Student: What is the target, and where does the binder sit?

Tutor: It is a bacterial Mut7-C RNAse domain-containing protein. A 67-residue minibinder pairs with its exposed strands and rests against neighbouring helices. All structures and binding outcomes here are computed predictions, not measurements.

Student: The target sequence is: MLEADLHKIAHWLRLLGQDALLLKGPIGKADIIKHPDRVFITTSRKLEPHFRAWGIEYLIIPKEDWKVQLCLLIRYFNIEPSLKLNRCYYCNTQLVGVSREEVKDRIPPMVYLYGEDFTLCPQCGKVYWKGSHHPKLRRTLRRVLASC

The starting binder is: QDNTVITLPKSSLRDARGRPRRPRGPVVSARAFRDLHRALRSGDYGPIRLEEYSPSDQRLIRLVLAN

Structure prediction before any mutation:
């Protein structure tokens, strides 16, 4: 249950412009070696003794509603609470700006006609735009911040 | 399901002056987490009595309230 919430947290952090890399499966010393420049965040109390023994920077957060968890992380890390929309939701890669002409064949006609601020993930090829979802994202973020 | 861990760059740990904080991660208790969330929503910090929390939770509370 709560691990699905951490995926949602990572996705929201990316929408806020944060480099939020997800690690899945058993977490071991190899993950520490690969990512010496990162802080490790999880709900798993079982991992804490290992993180402490390995001498890494970590934060164990309680299993709570995802909006509350996101609020804590925004405050804890002093994250600017505004949508950046500059990072791929799926890959965590920084997006590049593109013209509608460059992606015309990859988007529906209605999106070509009415979409704004097109970006592309250079890793996975996903196209993003400032469309009908942006107001919904703003409303959700406002609700998170209101309880923050 | 899975044992997911989120990672963020250490540069994401900044104090109010933008300097890196100490590289130590606390365990956040459910009680401290809920109390902080309630206080942040209400603007009323009076119910938070630091002496009633573990040293780790006190550290988290101070960090959150400073930002």
């Amino acid at each position: 249950m709560l691990e699905a919430d951490l995926h949602k947290i990572a996705h929201w952090l990316r929408l806020l412009g944060q480099d939020a890399l997800l690690l899945k499966g058993p977490i071991g010393k190899a993950d520490i070696i690969k990512h010496p420049d990162r802080v490790f965040i999880t709900t798993s109390r079982k991992l804490e003794p290992h993180f402490r023994a390995w001498g890494i920077e970590y934060l164990i957060i309680p299993k709570e509603d995802w909006k509350v968890q996101l609020c804590l992380l925004i405050r804890y890390f002093n994250i600017e609470p505004s949508l950046k929309l500059n990072r791929c939701y799926y890959c965590n890669t920084q997006l590049v700006g593109v013209s509608r002409e460059e992606v015309k064949d990859r988007i529906p006609p209605m999106v070509y006609l009415y979409g704004e601020d097109f970006t592309l993930c250079p890793q996975c090829g996903k196209v993003y735009w400032k469309g009908s979802h942006h107001p919904k994202l703003r409303r959700t973020l406002r609700r998170v911040l209101a309880s923050c | 399901q899975d044992n997911t861990v989120i990672t963020l760059p250490k540069s994401s740990l900044r104090d109010a002056r933008g300097r890196p904080r100490r590289p130590r991660g606390p365990v956040v208790s459910a009680r401290a987490f809920r109390d902080l969330h309630r206080a942040l929503r209400s603007g009323d910090y009076g119910p938070i009595r630091l002496e009633e929390y573990s040293p780790s939770d006190q550290r988290l509370i101070r960090l959150v309230l400073a930002n």

Let's call the best design so far the reference; residues are the binder's unless marked as the target's. His37 touches target Val68 and hydrogen-bonds to the backbone of target Ser147. What consequence does p.His37Ala have for binding?

Tutor: Essentially none is predicted. Alanine only grazes those residues, so the histidine's contacts seem dispensable in this design.

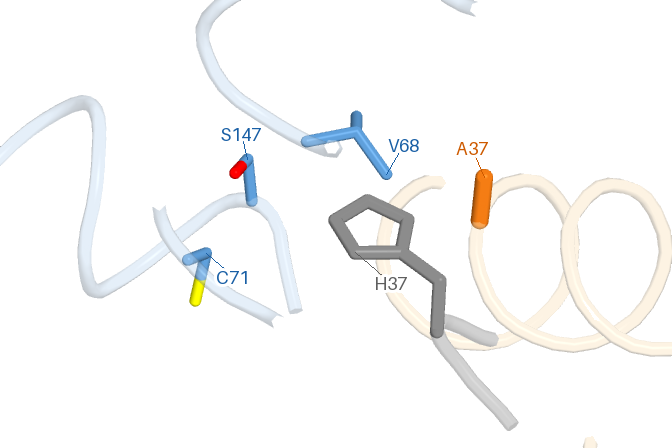
The p.His37Ala site, with the old side chain gray, the new one orange, and target Val68, Cys71 and Ser147 blue. Here and below, any dashes link polar atoms that lie close in one sampled model; a bond that most other predictions lack is treated as absent in the text.

Student: Thr4 touches target Leu6, and Val27 touches target Arg45, Glu48 and Ile60. Might p.Thr4Ile + p.Val27Phe bind more poorly?

Tutor: No, predicted binding is similar. Ile4 adds target Leu22 while Phe27 loses target Glu48, so gains and losses may cancel.

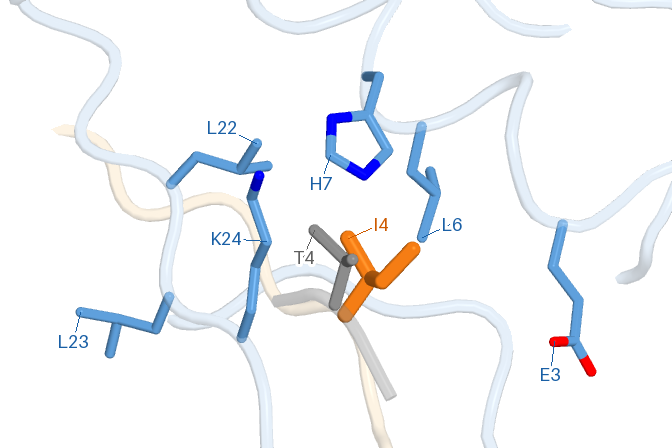
The p.Thr4Ile site with target Leu6 and Leu22.

Student: Pro26, in the second strand, touches target Leu59 and Tyr76 and pairs with target Ile60. Does p.Pro26Ile bind more tightly than the reference?

Tutor: Yes, far more tightly in the prediction, and it becomes the reference. Ile26 makes backbone hydrogen bonds with both target Tyr58 and Ile60. Unlike proline, it has a backbone NH to donate, which probably improves the strand pairing.

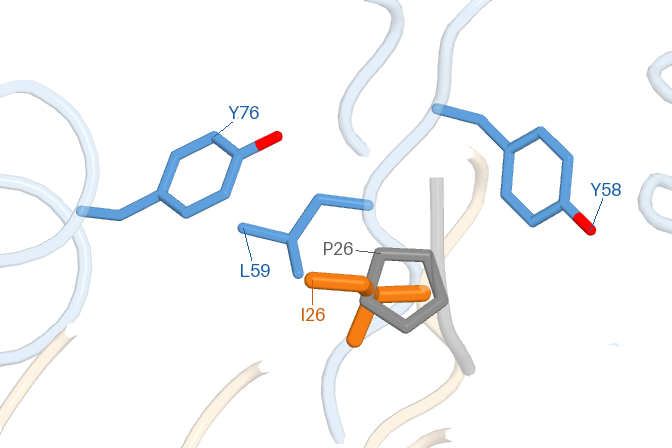
The p.Pro26Ile site with target Tyr58, Leu59 and Tyr76.

Student: His37, in the first helix, now hydrogen-bonds to the side chain of target Ser147. Would this reference bind better or worse after p.His37Ala?

Tutor: Far worse, according to the prediction. Ala37 makes no lasting contact, and Ile26 loses its bond to target Tyr58. A substitution's cost apparently depends on the surrounding design.

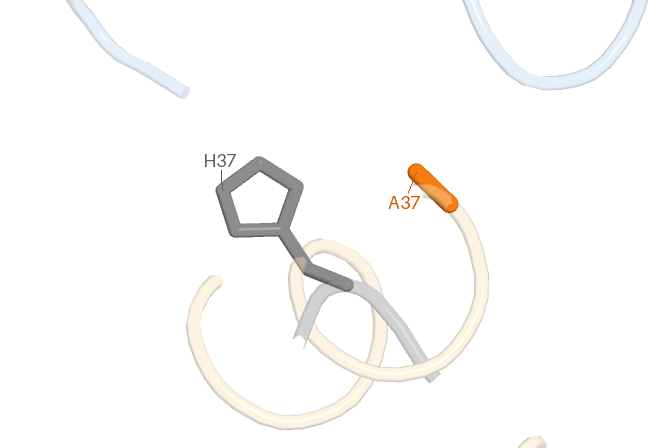
The p.His37Ala site, with the old binder laid onto the new pose.

Student: Thr7, in the first strand, hydrogen-bonds to target Leu21 and Arg38. Tell me what p.Thr7Phe does to affinity.

Tutor: It lowers predicted affinity. The backbone bonds survive and the ring reaches target His35, but that probably cannot repay the loss of the hydroxyl's hydrogen bonds.

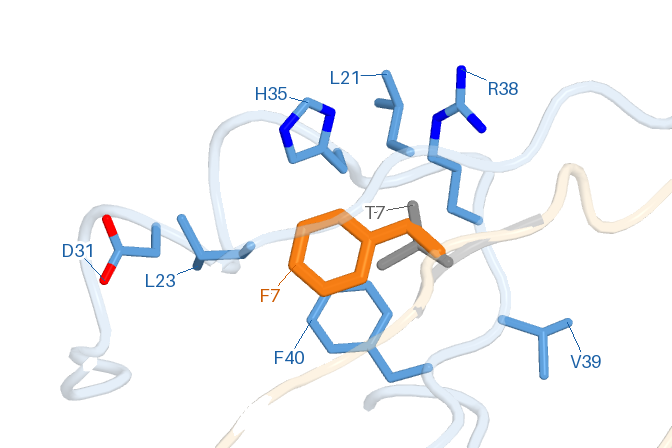
The p.Thr7Phe site with target Leu21, His35 and Arg38.

Student: Gly25, in a loop, only brushes target Glu57 and Tyr58. Does p.Gly25Tyr still hold on as well?

Tutor: No, its predicted hold is much weaker, although tyrosine lies against target Ile56, Glu57 and Tyr58. The contacts don't explain this; perhaps the loop needs glycine's flexibility.

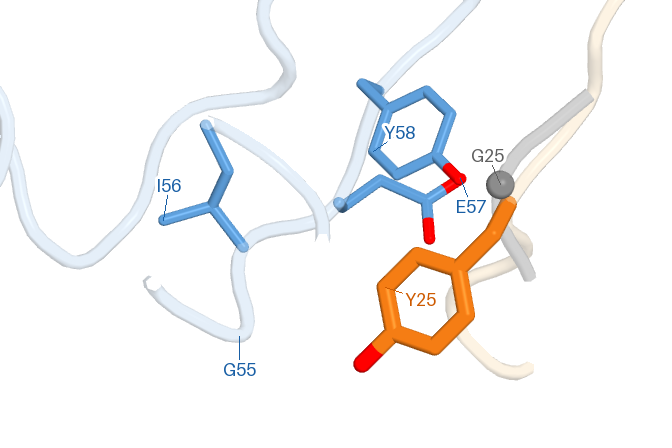
The p.Gly25Tyr site with target Ile56, Glu57 and Tyr58.

Student: Phe33, in the first helix, nestles among target Pro62, Glu64, Val68, Gln69 and Leu72. What follows from p.Phe33Arg?

Tutor: Predicted binding becomes much weaker. Arginine finds no stable contact, and the binder shifts. This largely nonpolar patch probably suits a ring better than a charge.

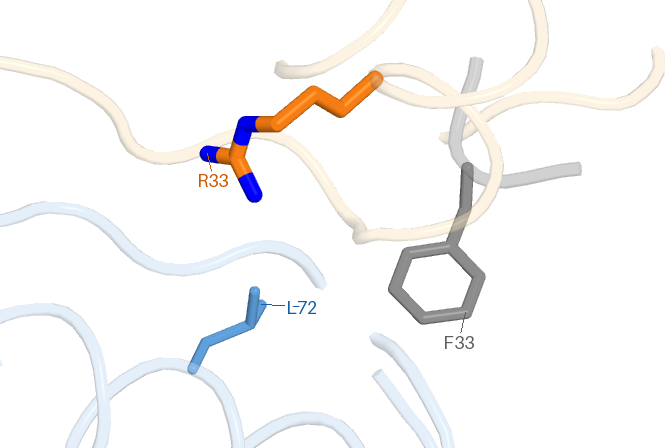
The p.Phe33Arg site with target Leu72, the old binder laid onto the new pose.

Student: Asp2, near the chain's start, has no consistent partner. Might p.Asp2Ala bind more poorly?

Tutor: No, similar binding is expected. Alanine merely skims target Glu3 and Gly25, suggesting this position contributes little.

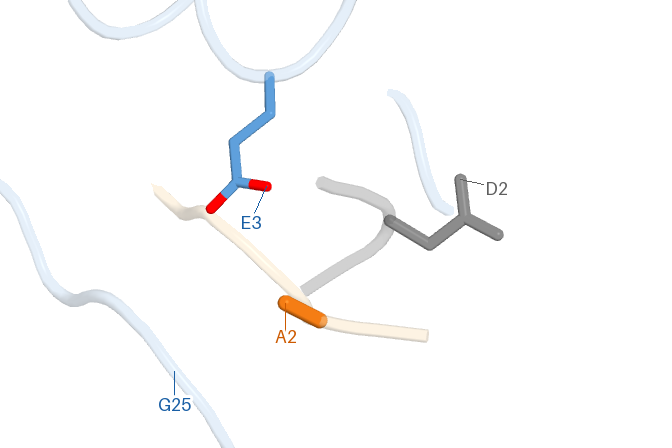
The p.Asp2Ala site with target Glu3 and Gly25, the old binder laid onto the new pose.

Student: In the second helix, Leu60 touches target Leu72, and Leu63 touches target Tyr76. Does p.Leu60Phe + p.Leu63Gln bind more tightly than the reference?

Tutor: Yes, tighter binding is predicted, and both substitutions are carried forward. Phe60 spans target Leu59, Leu72 and Tyr76, while Gln63 stays against target Tyr76. The ring may fill this hydrophobic surface better, but the trial cannot separate the two substitutions.

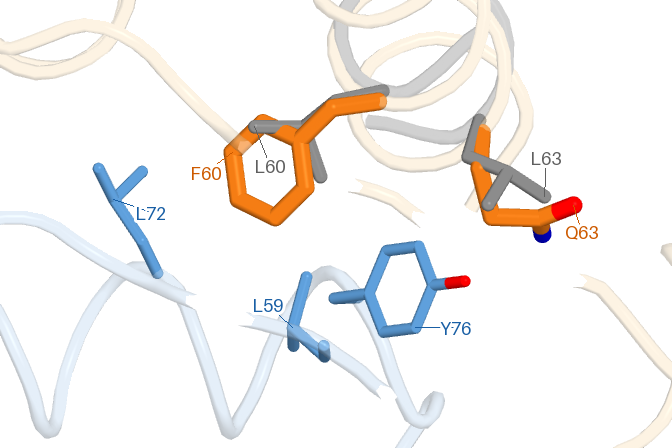
The p.Leu60Phe + p.Leu63Gln sites with target Leu59, Leu72 and Tyr76.

Student: Asn3, in a loop, hydrogen-bonds to target Ser44 and touches target Leu47. Is binding better or worse after p.Asn3Leu?

Tutor: Neither, as modelled. Leucine keeps the packing and trades the polar contact for a backbone bond with target Gly25, plausibly an even exchange.

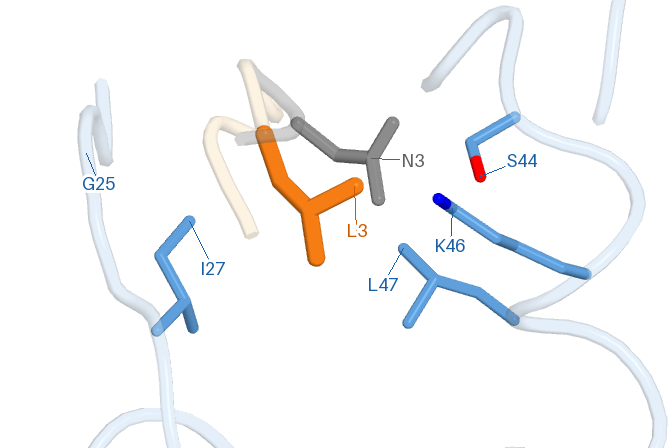
The p.Asn3Leu site with target Gly25, Ser44 and Leu47.

Student: Lys10, just past the first strand, bonds to the backbone of target Pro36 and Asp37 and touches target Arg38 and Glu57. Tell me what p.Lys10Leu does to affinity.

Tutor: It leaves predicted affinity about unchanged. Leucine loses the bond to target Pro36, keeps the rest and adds target Val39. The charge seems unnecessary.

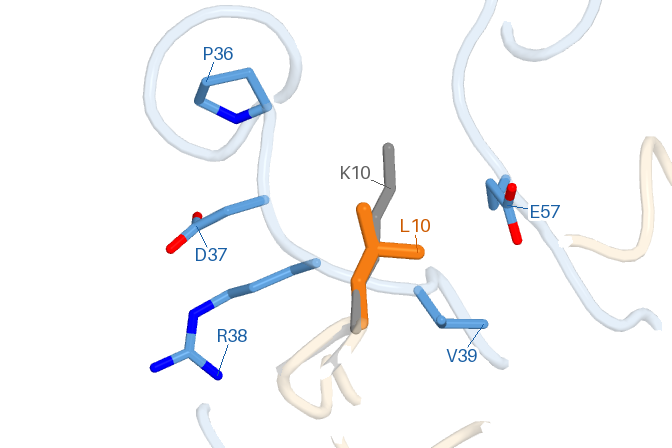
The p.Lys10Leu site with target Pro36, Asp37, Val39 and Glu57.

Student: His37 currently touches target Val68, Cys71 and Ser147. Does p.His37Met still hold on as well?

Tutor: Yes, about as well in the prediction. Methionine rests on target Val68 and Cys148 without the hydrogen bond. Where this position matters, reaching the target may count more than polarity.

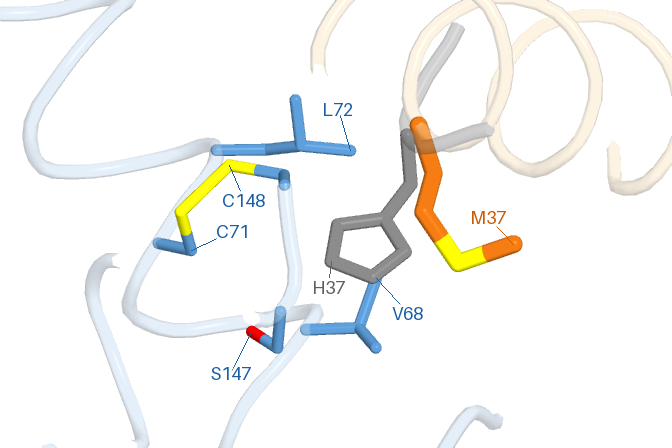
The p.His37Met site with target Val68, Ser147 and Cys148.

Student: Ile6, in the first strand, touches target Leu6, Ile9 and Ala10, while loop residue Ser29 grazes target Pro62. What consequence does p.Ile6Val + p.Ser29Leu have?

Tutor: Computed binding becomes much weaker. Val6 loses target Ile9, Leu29 meets target Leu72, and Ile26 loses its pairing with target Tyr58. A cavity, a displaced second strand or both could be responsible; neither substitution can be blamed alone.

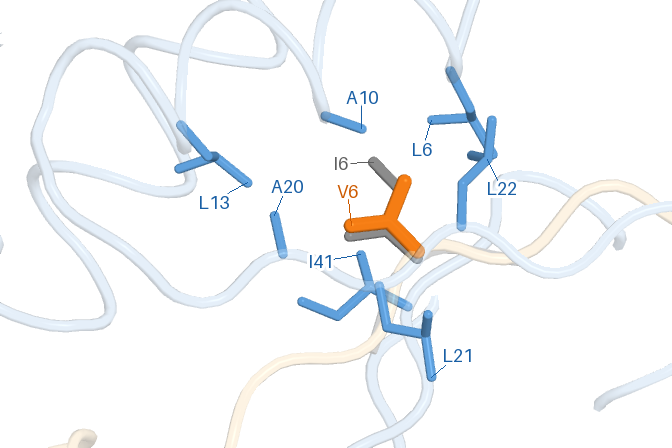
The p.Ile6Val site with target Leu6, Ala10 and Ile41.

Student: Phe60 bridges target Leu59, Leu72 and Tyr76. Might p.Phe60Val bind more poorly?

Tutor: Yes, poorer binding is expected. Valine reaches only target Tyr76, supporting the idea that this position benefits from a large side chain.

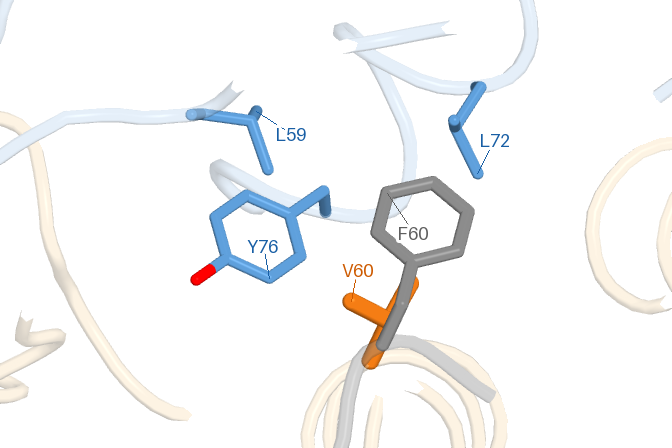
The p.Phe60Val site with target Leu59, Leu72 and Tyr76.

Student: Val27, in the second strand, lies against target Arg45, Glu48 and Ile60. Does p.Val27Trp bind more tightly than the reference?

Tutor: No, about as tightly, by prediction. Like phenylalanine earlier, tryptophan keeps target Arg45 and Ile60 but loses target Glu48. Extra bulk seems to buy nothing here.

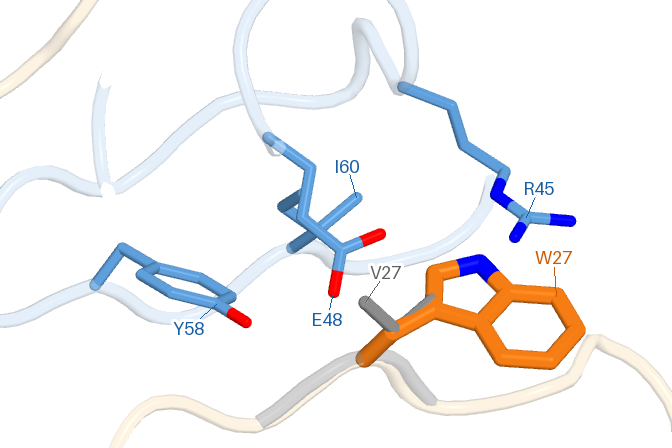
The p.Val27Trp site with target Arg45, Glu48 and Ile60.

Student: Pro23, in a loop, hardly reaches target Glu57. Would binding be better or worse after p.Pro23Val?

Tutor: Better, in the prediction, making this the reference. Val23 touches target Val39 and Tyr76, its backbone hydrogen-bonds to target Glu57, and Arg21 gains hydrogen bonds to target Tyr76. Removing proline probably frees a backbone donor and lets the loop settle closer.

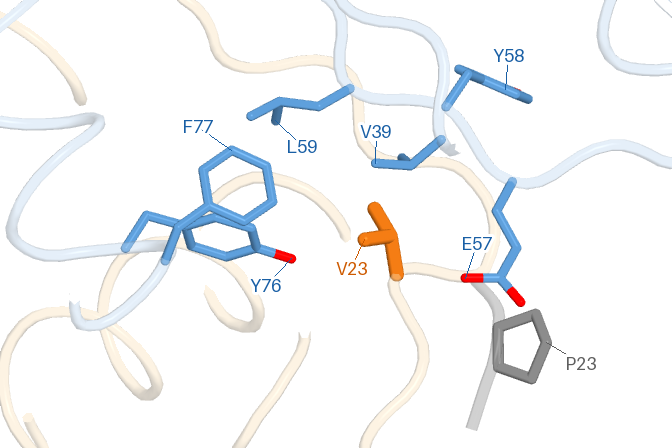
The p.Pro23Val site with target Val39, Glu57 and Tyr76, the old binder laid onto the new pose.

Student: Which design ranks best overall?

Tutor: The one carrying p.Pro23Val + p.Pro26Ile + p.Leu60Phe + p.Leu63Gln, predicted to bind far better than the start. Its sequence is: QDNTVITLPKSSLRDARGRPRRVRGIVVSARAFRDLHRALRSGDYGPIRLEEYSPSDQRFIRQVLAN

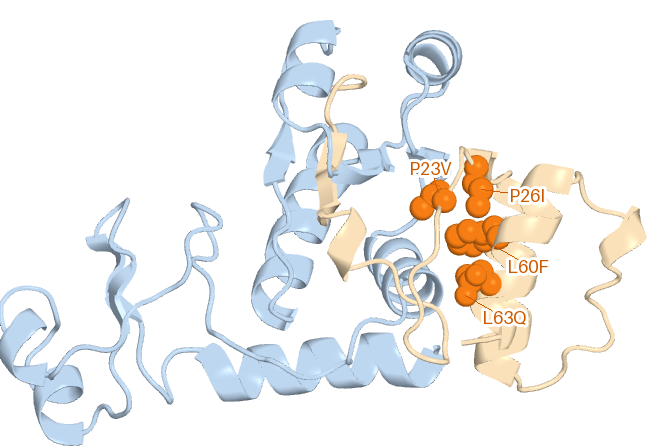
The final complex, with the target pale blue, the binder pale orange, and side chains that differ from the start as orange spheres.

Student: So what does this target want from a binder?

Tutor: The predictions favor two well-paired strands backed by hydrophobic packing. In the first strand, they favor Thr7 with its hydrogen-bonding hydroxyl, and possibly the full length of Ile6. In and before the second, they favor nonpolar Ile26 and Val23, whose backbones can donate hydrogen bonds.

On the helices, they favor aromatic Phe33 and Phe60 around target Leu72, and a residue at 37 long enough to reach target Val68, such as histidine or methionine. Binder positions 2, 3, 4, 10 and 27 appear tolerant of the substitutions tried.

They disfavor proline at 23 or 26, a bulky ring at 7 or 25, arginine at 33, and small side chains at 60 or, once Ile26 is present, at 37.